A nanobody against type-1A pilin

An arginine on a loop of type-1A pilin from Enterobacterales stands out at this site, meeting both CDR1 and CDR2 of the starting nanobody. Nearby, the pilin's strands present aromatic and basic side chains. Every structure here, and every effect on binding, is computed rather than measured.

The target sequence is: MRQGWRAITRFRNGIPPMNHFAFKPAAWVSGACLLLTSSMALSQSMAKVDGGSVHFKGTVVNAGCAVDTNSIEQEVSMGQIRRDAFTGVGSWVDPVGFTITLTDCDISVSQSAGVAFQGPSDIHDPLVFAVANGPGSAIGVGLGIYDEQSNLIVPNSAPRAYKTLIDGTNVLHFIAKYRATEQLPVAGDASVTANFIVLYQ

The starting nanobody is: QVQLQESGGGLVQPGGSLRLSCAASGSLSRYKEVGWYRQPPGKQREWVATISSDGSTYYADSVKGRFAISRDNAKNTVYLQMNDLKPEDTAVYYCNAENAYDSSWGQGTQVTVSS

Here is the predicted structure of the unmutated complex.
């Protein structure tokens, strides 16, 4: 509990040990010039060169876990998908697994976690995320995300399932897939950006 | 892979009601998302409604307030209650059941709304 030996705070002086203006005898007076030159010589033997700067970024959170650095801003490669792989509206192609890793979990603080994903939904199918919207974008496809319990995660909705946490590191597994929202999708950029929120219980 | 069989289609007058059923050949409880699509004459198939395993329901804007989806996992059956039917609802209705790894479709049942 307590160590009352904070008495460690004693001691010493920033007054450098080299501040020994010791009161030397008369012989010291004869060498007074030597002592003064010695002090000056020590200070002039050093060079200072500006090096640069180091920037540190971090966040302190009030939660039972921290999100692993590689999960905070990750890129999931969905690859190239042939439009002929879709077999009509509602069909899925291109399952790709990805993870969100929670570190330093303390189950005395939080016992479970779920993930919500935020972003625009497809105009025809609110259960999938909209792909990029601009010149050269794919048309008639959306991106669906499944959680570890095989629930389809609805954009902008609360998590459908929570994973029971263990102390330390927990890995949340997901599957991303493209879904046809039109019969014959138009080829193009099918990128999706979704933000995620971790909800603890 | 589960087999799905729709039933309950038919001819109905505008303003009428129908209840579609979708019977699964095996356990429906392993399918987290179960829903209905429809293909109107000469048009592409379109999403109609979905029910998740937690009971959440989702509807296309064109049917919201008129259609109600439900599931009974004990009977391995999904239902679509269609009220206030309109000629625009005329289509072949397909049942779909899926999870992250598997997807199954029924053969369809014809619904015709005509006076």
């Amino acid at each position: 509990m307590r160590q009352g030996w904070r008495a460690i705070t004693r001691f010493r002086n920033g007054i450098p040990p080299m501040n020994h203006f010791a009161f030397k005898p008369a012989a010291w007076v004869s060498g007074a010039c030597l002592l003064l030159t010695s002090s000056m010589a020590l200070s002039q033997s050093m060079a200072k060169v500006d090096g640069g700067s180091v920037h540190f970024k971090g966040t302190v959170v009030n939660a039972g876990c921290a999100v692993d650095t590689n999960s905070i801003e990750q890129e999931v490669s969905m690859g190239q998908i042939r439009r002929d792989a879709f077999t009509g509206v509602g069909s899925w192609v291109d399952p790709v697994g990805f993870t969100i890793t929670l570190t330093d979990c303390d189950i005395s603080v939080s016992q479970s976690a779920g993930v919500a994903f935020q972003g625009p939904s497809d105009i025809h199918d609110p259960l999938v995320f909209a792909v990029a919207n601009g010149p050269g974008s794919a048309i008639g496809v959306g991106l669906g995300i499944y959680d570890e319990q095989s629930n389809l995660i609805v954009p902008n909705s609360a998590p459908r399932a929570y994973k029971t946490l263990i102390d330390g590191t927990n890995v949340l597994h997901f599957i991303a897939k493209y879904r046809a929202t039109e019969q014959l999708p138009v080829a193009g950029d099918a990128s999706v950006t979704a933000n995620f929120i971790v909800l603890y219980q | 892979q589960v087999q799905l069989q729709e039933s309950g289609g038919g001819l109905v007058q505008p303003g009428g009601s129908l209840r579609l059923s979708c019977a699964a050949s095996g356990s429906l409880s392993r399918y987290k998302e179960v829903g209905w699509y429809r293909q109107p004459p000469g048009k592409q198939r379109e999403w109609v409604a979905t029910i998740s395993s937690d009971g959440s329901t989702y509807y296309a804007d064109s049917v919201k307030g008129r259609f109600a989806i439900s599931r009974d996992n004990a009977k391995n059956t999904v239902y679509l209650q269609m009220n206030d039917l309109k000629p625009e609802d005329t289509a072949v209705y397909y049942c779909n059941a899926e999870n992250a790894y598997d997807s199954s479709w029924g053969q369809g049942t014809q619904v015709t709304v005509s006076s």

Numbering runs sequentially along each chain, without an antibody scheme. Mutated residues always belong to the nanobody. Each round is compared with the parent sequence, the best design up to that point.

1. E98D and A100P alter CDR3. E98 rests on target W92, hydrogen bonds to it and forms a salt bridge with target R179. A100 lies against target Y146 and S150, its backbone bonding to S150 and K177. The pair ranks higher and becomes the parent sequence. D98 keeps both polar links, while P100 keeps the packing and the K177 bond. Proline may stiffen the loop, though either mutation could be responsible.

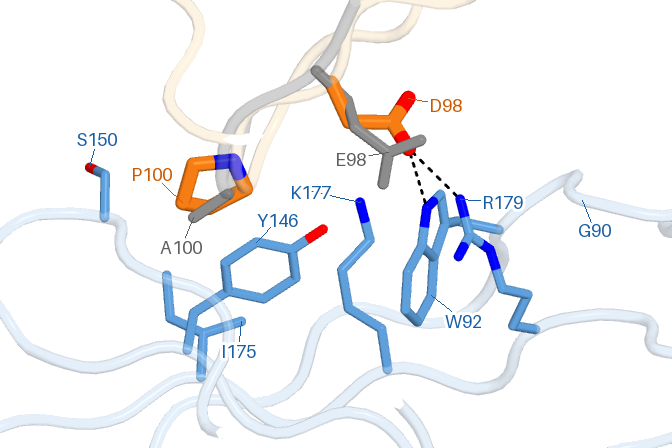
E98D and A100P near target W92, Y146 and R179, with old side chains gray, new ones orange and target residues blue. Here and below, any dashes link polar atoms that lie close in one sampled model; the description keeps to bonds found in a majority of the models.

2. L28I changes a CDR1 residue with no lasting contact, and D54Y replaces a CDR2 salt bridge partner of target R160. Computed binding drops sharply, so both are discarded. I28 is equally detached. Y54 lies against target N151 and R160 and hydrogen bonds to the arginine, but a neutral ring probably makes a poor substitute for a negative charge.

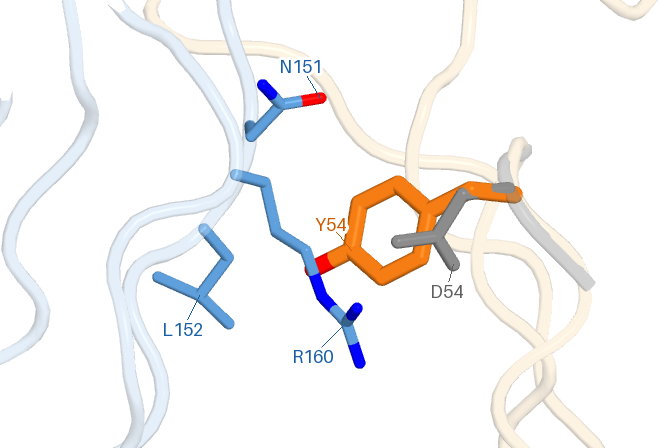
D54Y with target N151, L152 and R160.

3. T50S, S52M and P100V come together. In CDR2, T50 touches target L127 and S52 hydrogen bonds to target R160; P100 sits against target Y146 and S150. The calculation disfavors the set, and the parent sequence stays. S50 hardly reaches L127, M52 trades its bond for packing, and V100 adds target I175. Binder E33 also switches from R160 to R179, so the cause is hard to place.

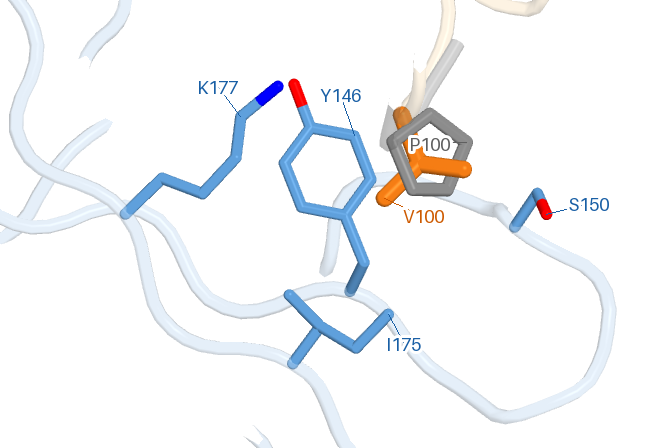
P100V with target Y146, S150, I175 and K177.

4. T50V changes the neighbor of target L127, and D98Q changes the acid linked to target W92 and R179. This variant is far less likely to bind, by the model, and is dropped. It cannot be placed reliably on the pilin. Losing the charge opposite R179 is a plausible cause, but T50V may contribute.

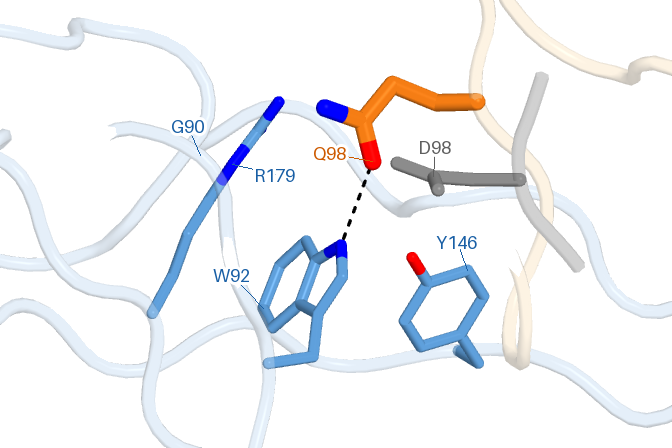
D98Q with target W92, Y146 and R179.

5. D54Q replaces the acid paired with target R160, and Y101M replaces a CDR3 ring resting on target I175. The design ranks lower and is not kept. Q54 hydrogen bonds to the side chain and backbone of R160, while M101 finds no stable partner. The missing charge, the missing ring or both could explain the loss.

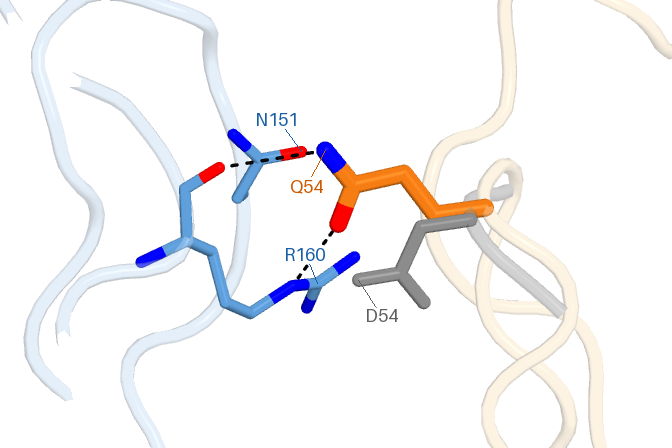
D54Q with target N151 and R160.

6. S52R and P100Y enlarge the residues that meet target R160 and target Y146, respectively. The calculation strongly disfavors them, and neither is retained. No dependable complex emerges. An arginine might repel R160, and a tyrosine might crowd the space that proline fills.

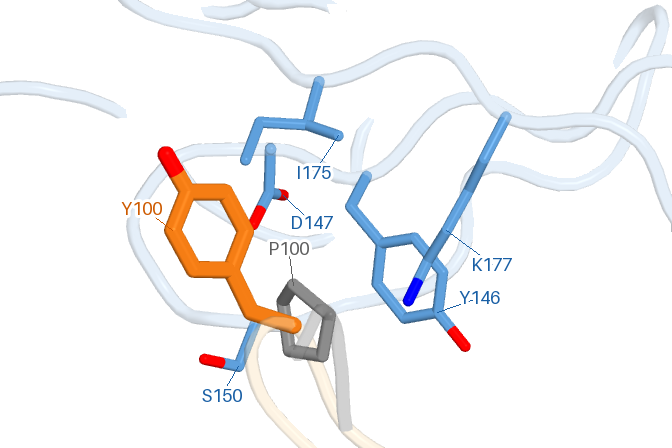
P100Y with target Y146, S150, I175 and K177.

7. E33P and S52Q come next. E33, in CDR1, touches target L152, bonds to its backbone and forms a salt bridge with target R160, to which S52 hydrogen bonds. Computed binding goes up, giving a new parent sequence. P33 nestles against target Y146 and L152, while Q52 bonds to the L152 backbone and lies along R160. Binder S56 and N96 gain hydrogen bonds to R160 and R179, respectively. The mutations appear complementary, with proline covering a hydrophobic patch and glutamine taking over the backbone bond.

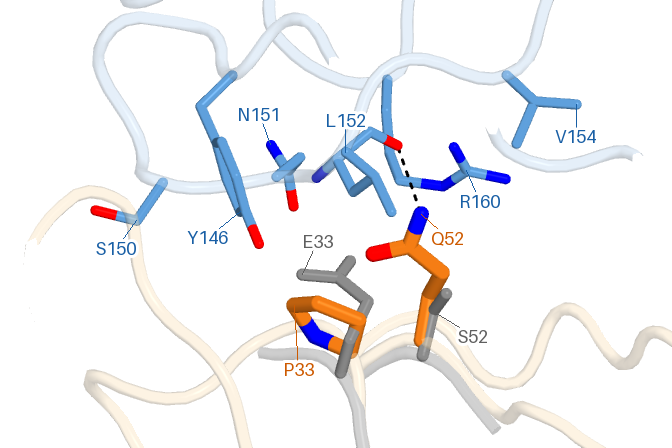
E33P and S52Q with target Y146, L152 and R160.

8. T50L enlarges the residue against target L127, and N99M changes a CDR3 residue that only grazes target Y146 and K177. The result is expected to be a much weaker binder and is set aside. L50 still touches L127, and the M99 backbone bonds to K177. D98 gains partners, but binder K32, Y37 and Q52 each lose some packing, suggesting that the bulkier side chains shift the fit.

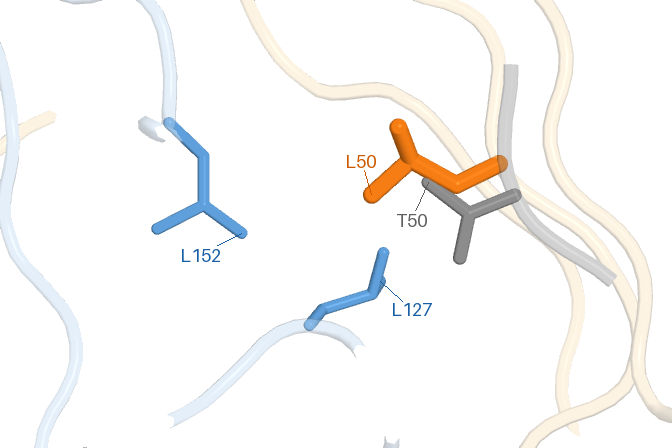
T50L with target L127 and L152.

9. D54Y is paired with Y101F, changing the salt bridge partner of target R160 and the ring on target I175. The pair ranks lower, leaving the parent sequence unchanged. F101 keeps I175 and adds target P95. Y54 leans on target N151 and R160, but binder Q52, S56 and Y58 all lose contacts with that arginine, which points to position 54.

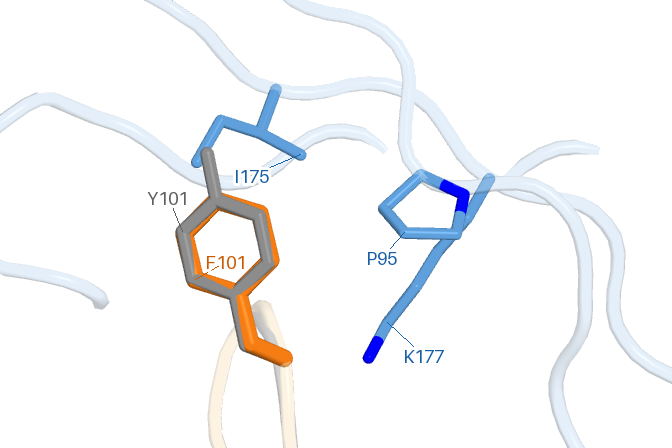
Y101F with target P95, I175 and K177.

10. L28I and D54Y return on the current parent sequence, where L28 has no lasting contact and D54 still pairs with target R160. Computed binding again falls steeply, and both are rejected. I28 stays detached, and Y54 repeats the packing and neighboring losses of round 9. The aspartate probably helps organize CDR2 around the arginine.

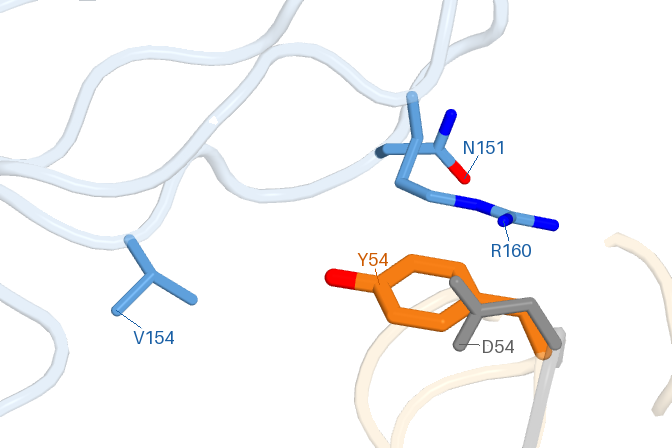
D54Y with target N151, V154 and R160.

11. Y58T shrinks a CDR2 residue that covers target L127 and V154 and bonds to R160. D98M replaces the acid facing target W92 and R179. The variant ranks far lower and is abandoned. The model finds no trustworthy arrangement, perhaps because both arginines lose a polar partner at once.

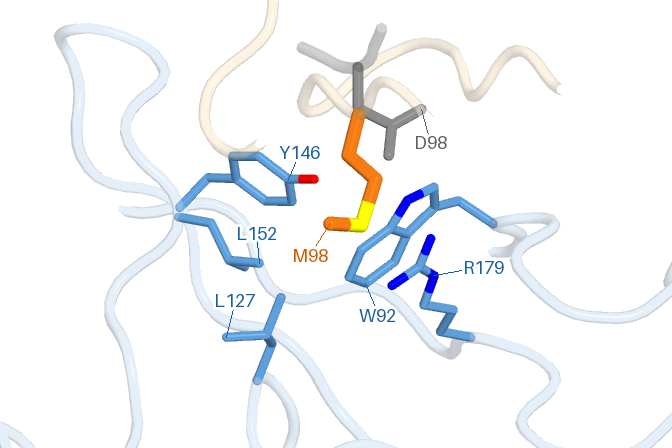
D98M with target W92, Y146 and R179.

12. S56Y and Y58F change CDR2 residues that each hydrogen bond to target R160. By the model, binding becomes much less likely, so the parent sequence stands. Y56 merely rests on R160, and F58 keeps target L127 and V154 but has no hydroxyl to offer. Binder Q52 also loses its R160 contact. The missing Y58 hydroxyl or the bulk at 56 may be to blame.

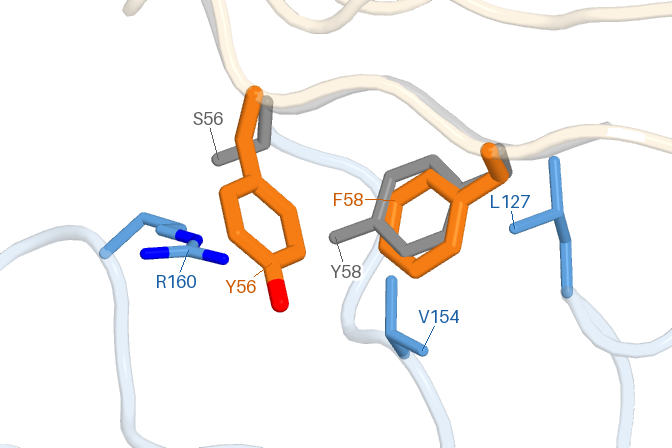
S56Y and Y58F with target L127, V154 and R160.

13. P33W and N99F introduce large aromatics where P33 fits against target Y146 and L152 and N99 brushes Y146 and K177. They are heavily disfavored by the calculation and are not carried forward. The binding position becomes uncertain. Crowding near Y146 is a reasonable guess.

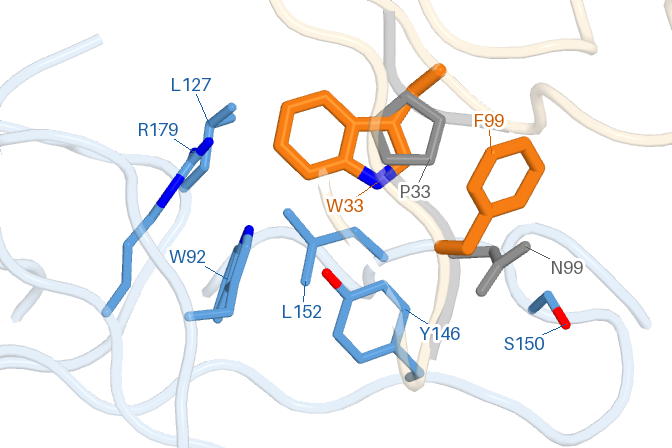
P33W and N99F with target W92, Y146 and L152.

14. S56I, T57P and Y101F are combined. S56 bonds to target R160, T57 has no regular partner, and Y101 rests on target I175. This design is expected to be a stronger binder and becomes the parent sequence. I56 only skims R160, P57 makes no lasting contact, F101 adds target P95, and binder Q52 now packs against target L152. Extra hydrophobic contact or a stiffer CDR2 could account for the gain. Evidently the S56 bond is dispensable here, and Y101F was probably not the problem in round 9.

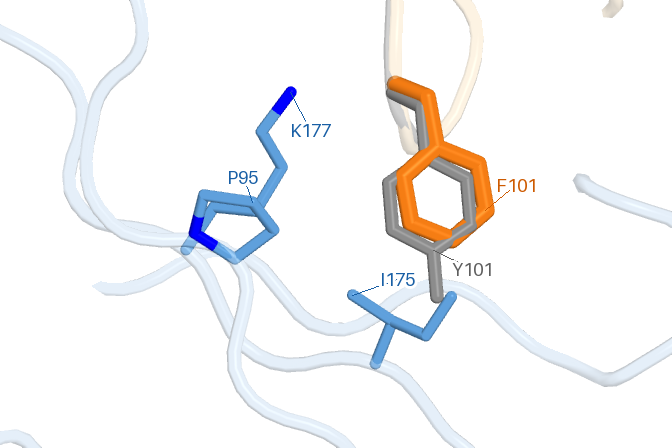
Y101F with target P95, I175 and K177.

15. Q52S and S53T alter CDR2. Q52 lies against target L152 and R160 and bonds to the L152 backbone; S53 grazes target N151. Computed binding goes far down, and both are discarded. Neither new residue holds on to the pilin, and binder Y58 loses its R160 bond. Serine seems too short to supply the backbone bond that E33 provided before round 7.

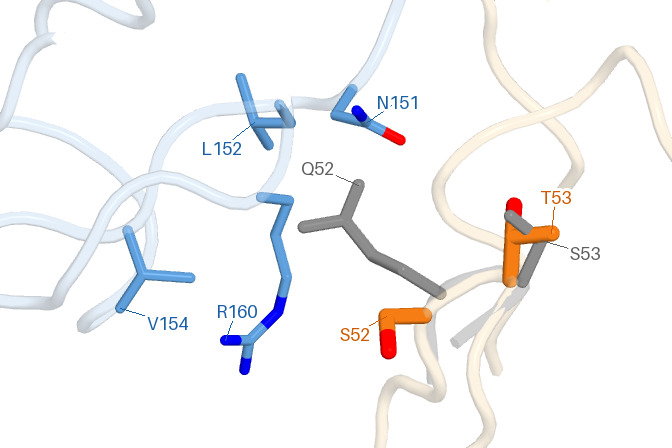
Q52S and S53T with target N151, L152 and R160.

16. P33L changes the residue against target Y146 and L152, and S103V changes a CDR3 residue at the edge of target W92. The pair ranks much lower and is dropped. L33 keeps proline's partners, and V103 has none. Binder P100 and F101 both lose target I175, and N96 loses its R179 bond, suggesting that one mutation or both displace CDR3.

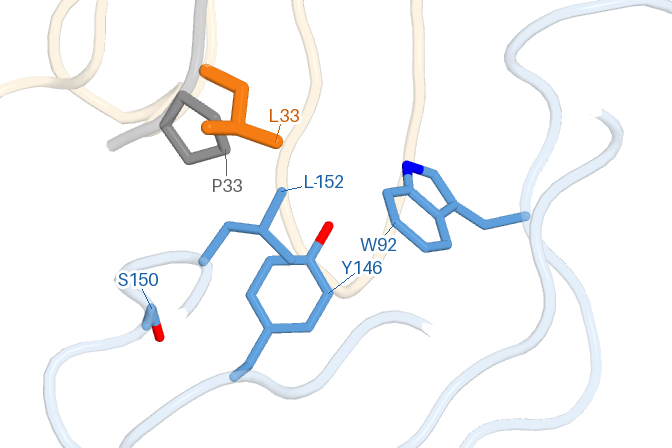
P33L with target W92, Y146, S150 and L152.

17. R30N in CDR1 and S53K in CDR2 replace residues in faint contact with target S150 and N151, respectively. Computed binding is essentially unchanged, and the parent sequence is retained. Neither replacement settles on the pilin, consistent with both positions being peripheral.

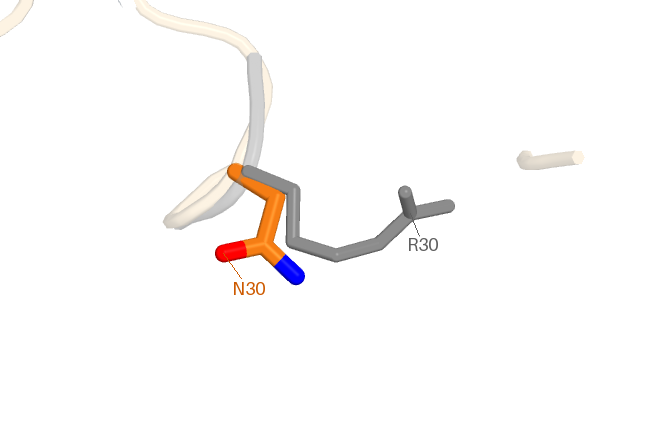
R30N, with no target residue close enough to be drawn.

18. D98G removes the side chain linked to target W92 and R179, and D102E lengthens a CDR3 acid that just reaches target K177. A much weaker binder is expected, so neither is kept. Both new residues lack stable contacts, and binder W47 loses target L127. With rounds 4 and 11, this suggests that the acid at 98 matters.

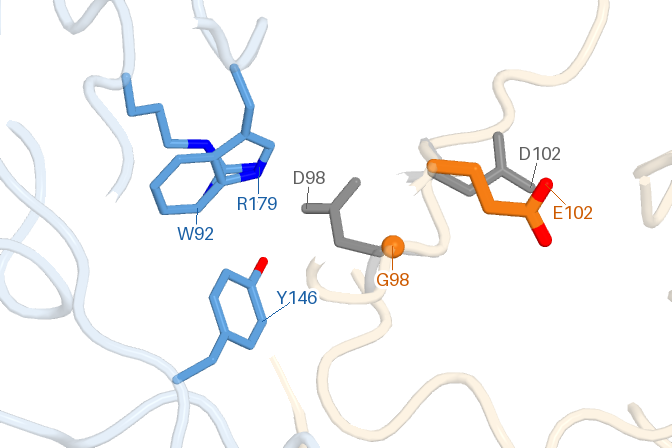
D98G and D102E with target W92, Y146 and R179.

The best design comes from round 14 and carries E33P, S52Q, S56I, T57P, E98D, A100P and Y101F. It ranks far above the start, with a confidently predicted interface.

Its sequence is: QVQLQESGGGLVQPGGSLRLSCAASGSLSRYKPVGWYRQPPGKQREWVATIQSDGIPYYADSVKGRFAISRDNAKNTVYLQMNDLKPEDTAVYYCNADNPFDSSWGQGTQVTVSS

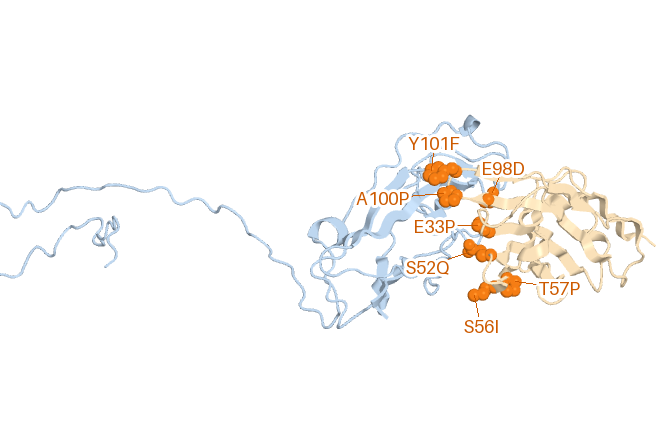
The final complex, with the target pale blue, the binder pale orange and side chains that differ from the start as orange spheres.

The predictions favor an acid opposite each of two target arginines: binder D54 at R160, supported by the Y58 hydroxyl, and D98 at R179 and W92. They also favor glutamine at 52 to reach the target L152 backbone, compact prolines at 33 and 100 against target Y146, and an aromatic ring at 101 on target I175. Binder T50 and Y58 cover target L127. Framework residues Y37, Q44, R45, W47 and W105 complete the interface but are never varied.

The designs that the calculation disfavors suggest what to avoid: neutral residues at 54 or 98, bulky ones at 33, 99 or 100, and replacements for T50, Q52 or Y58. Every round changes more than one residue, so these preferences remain inferences.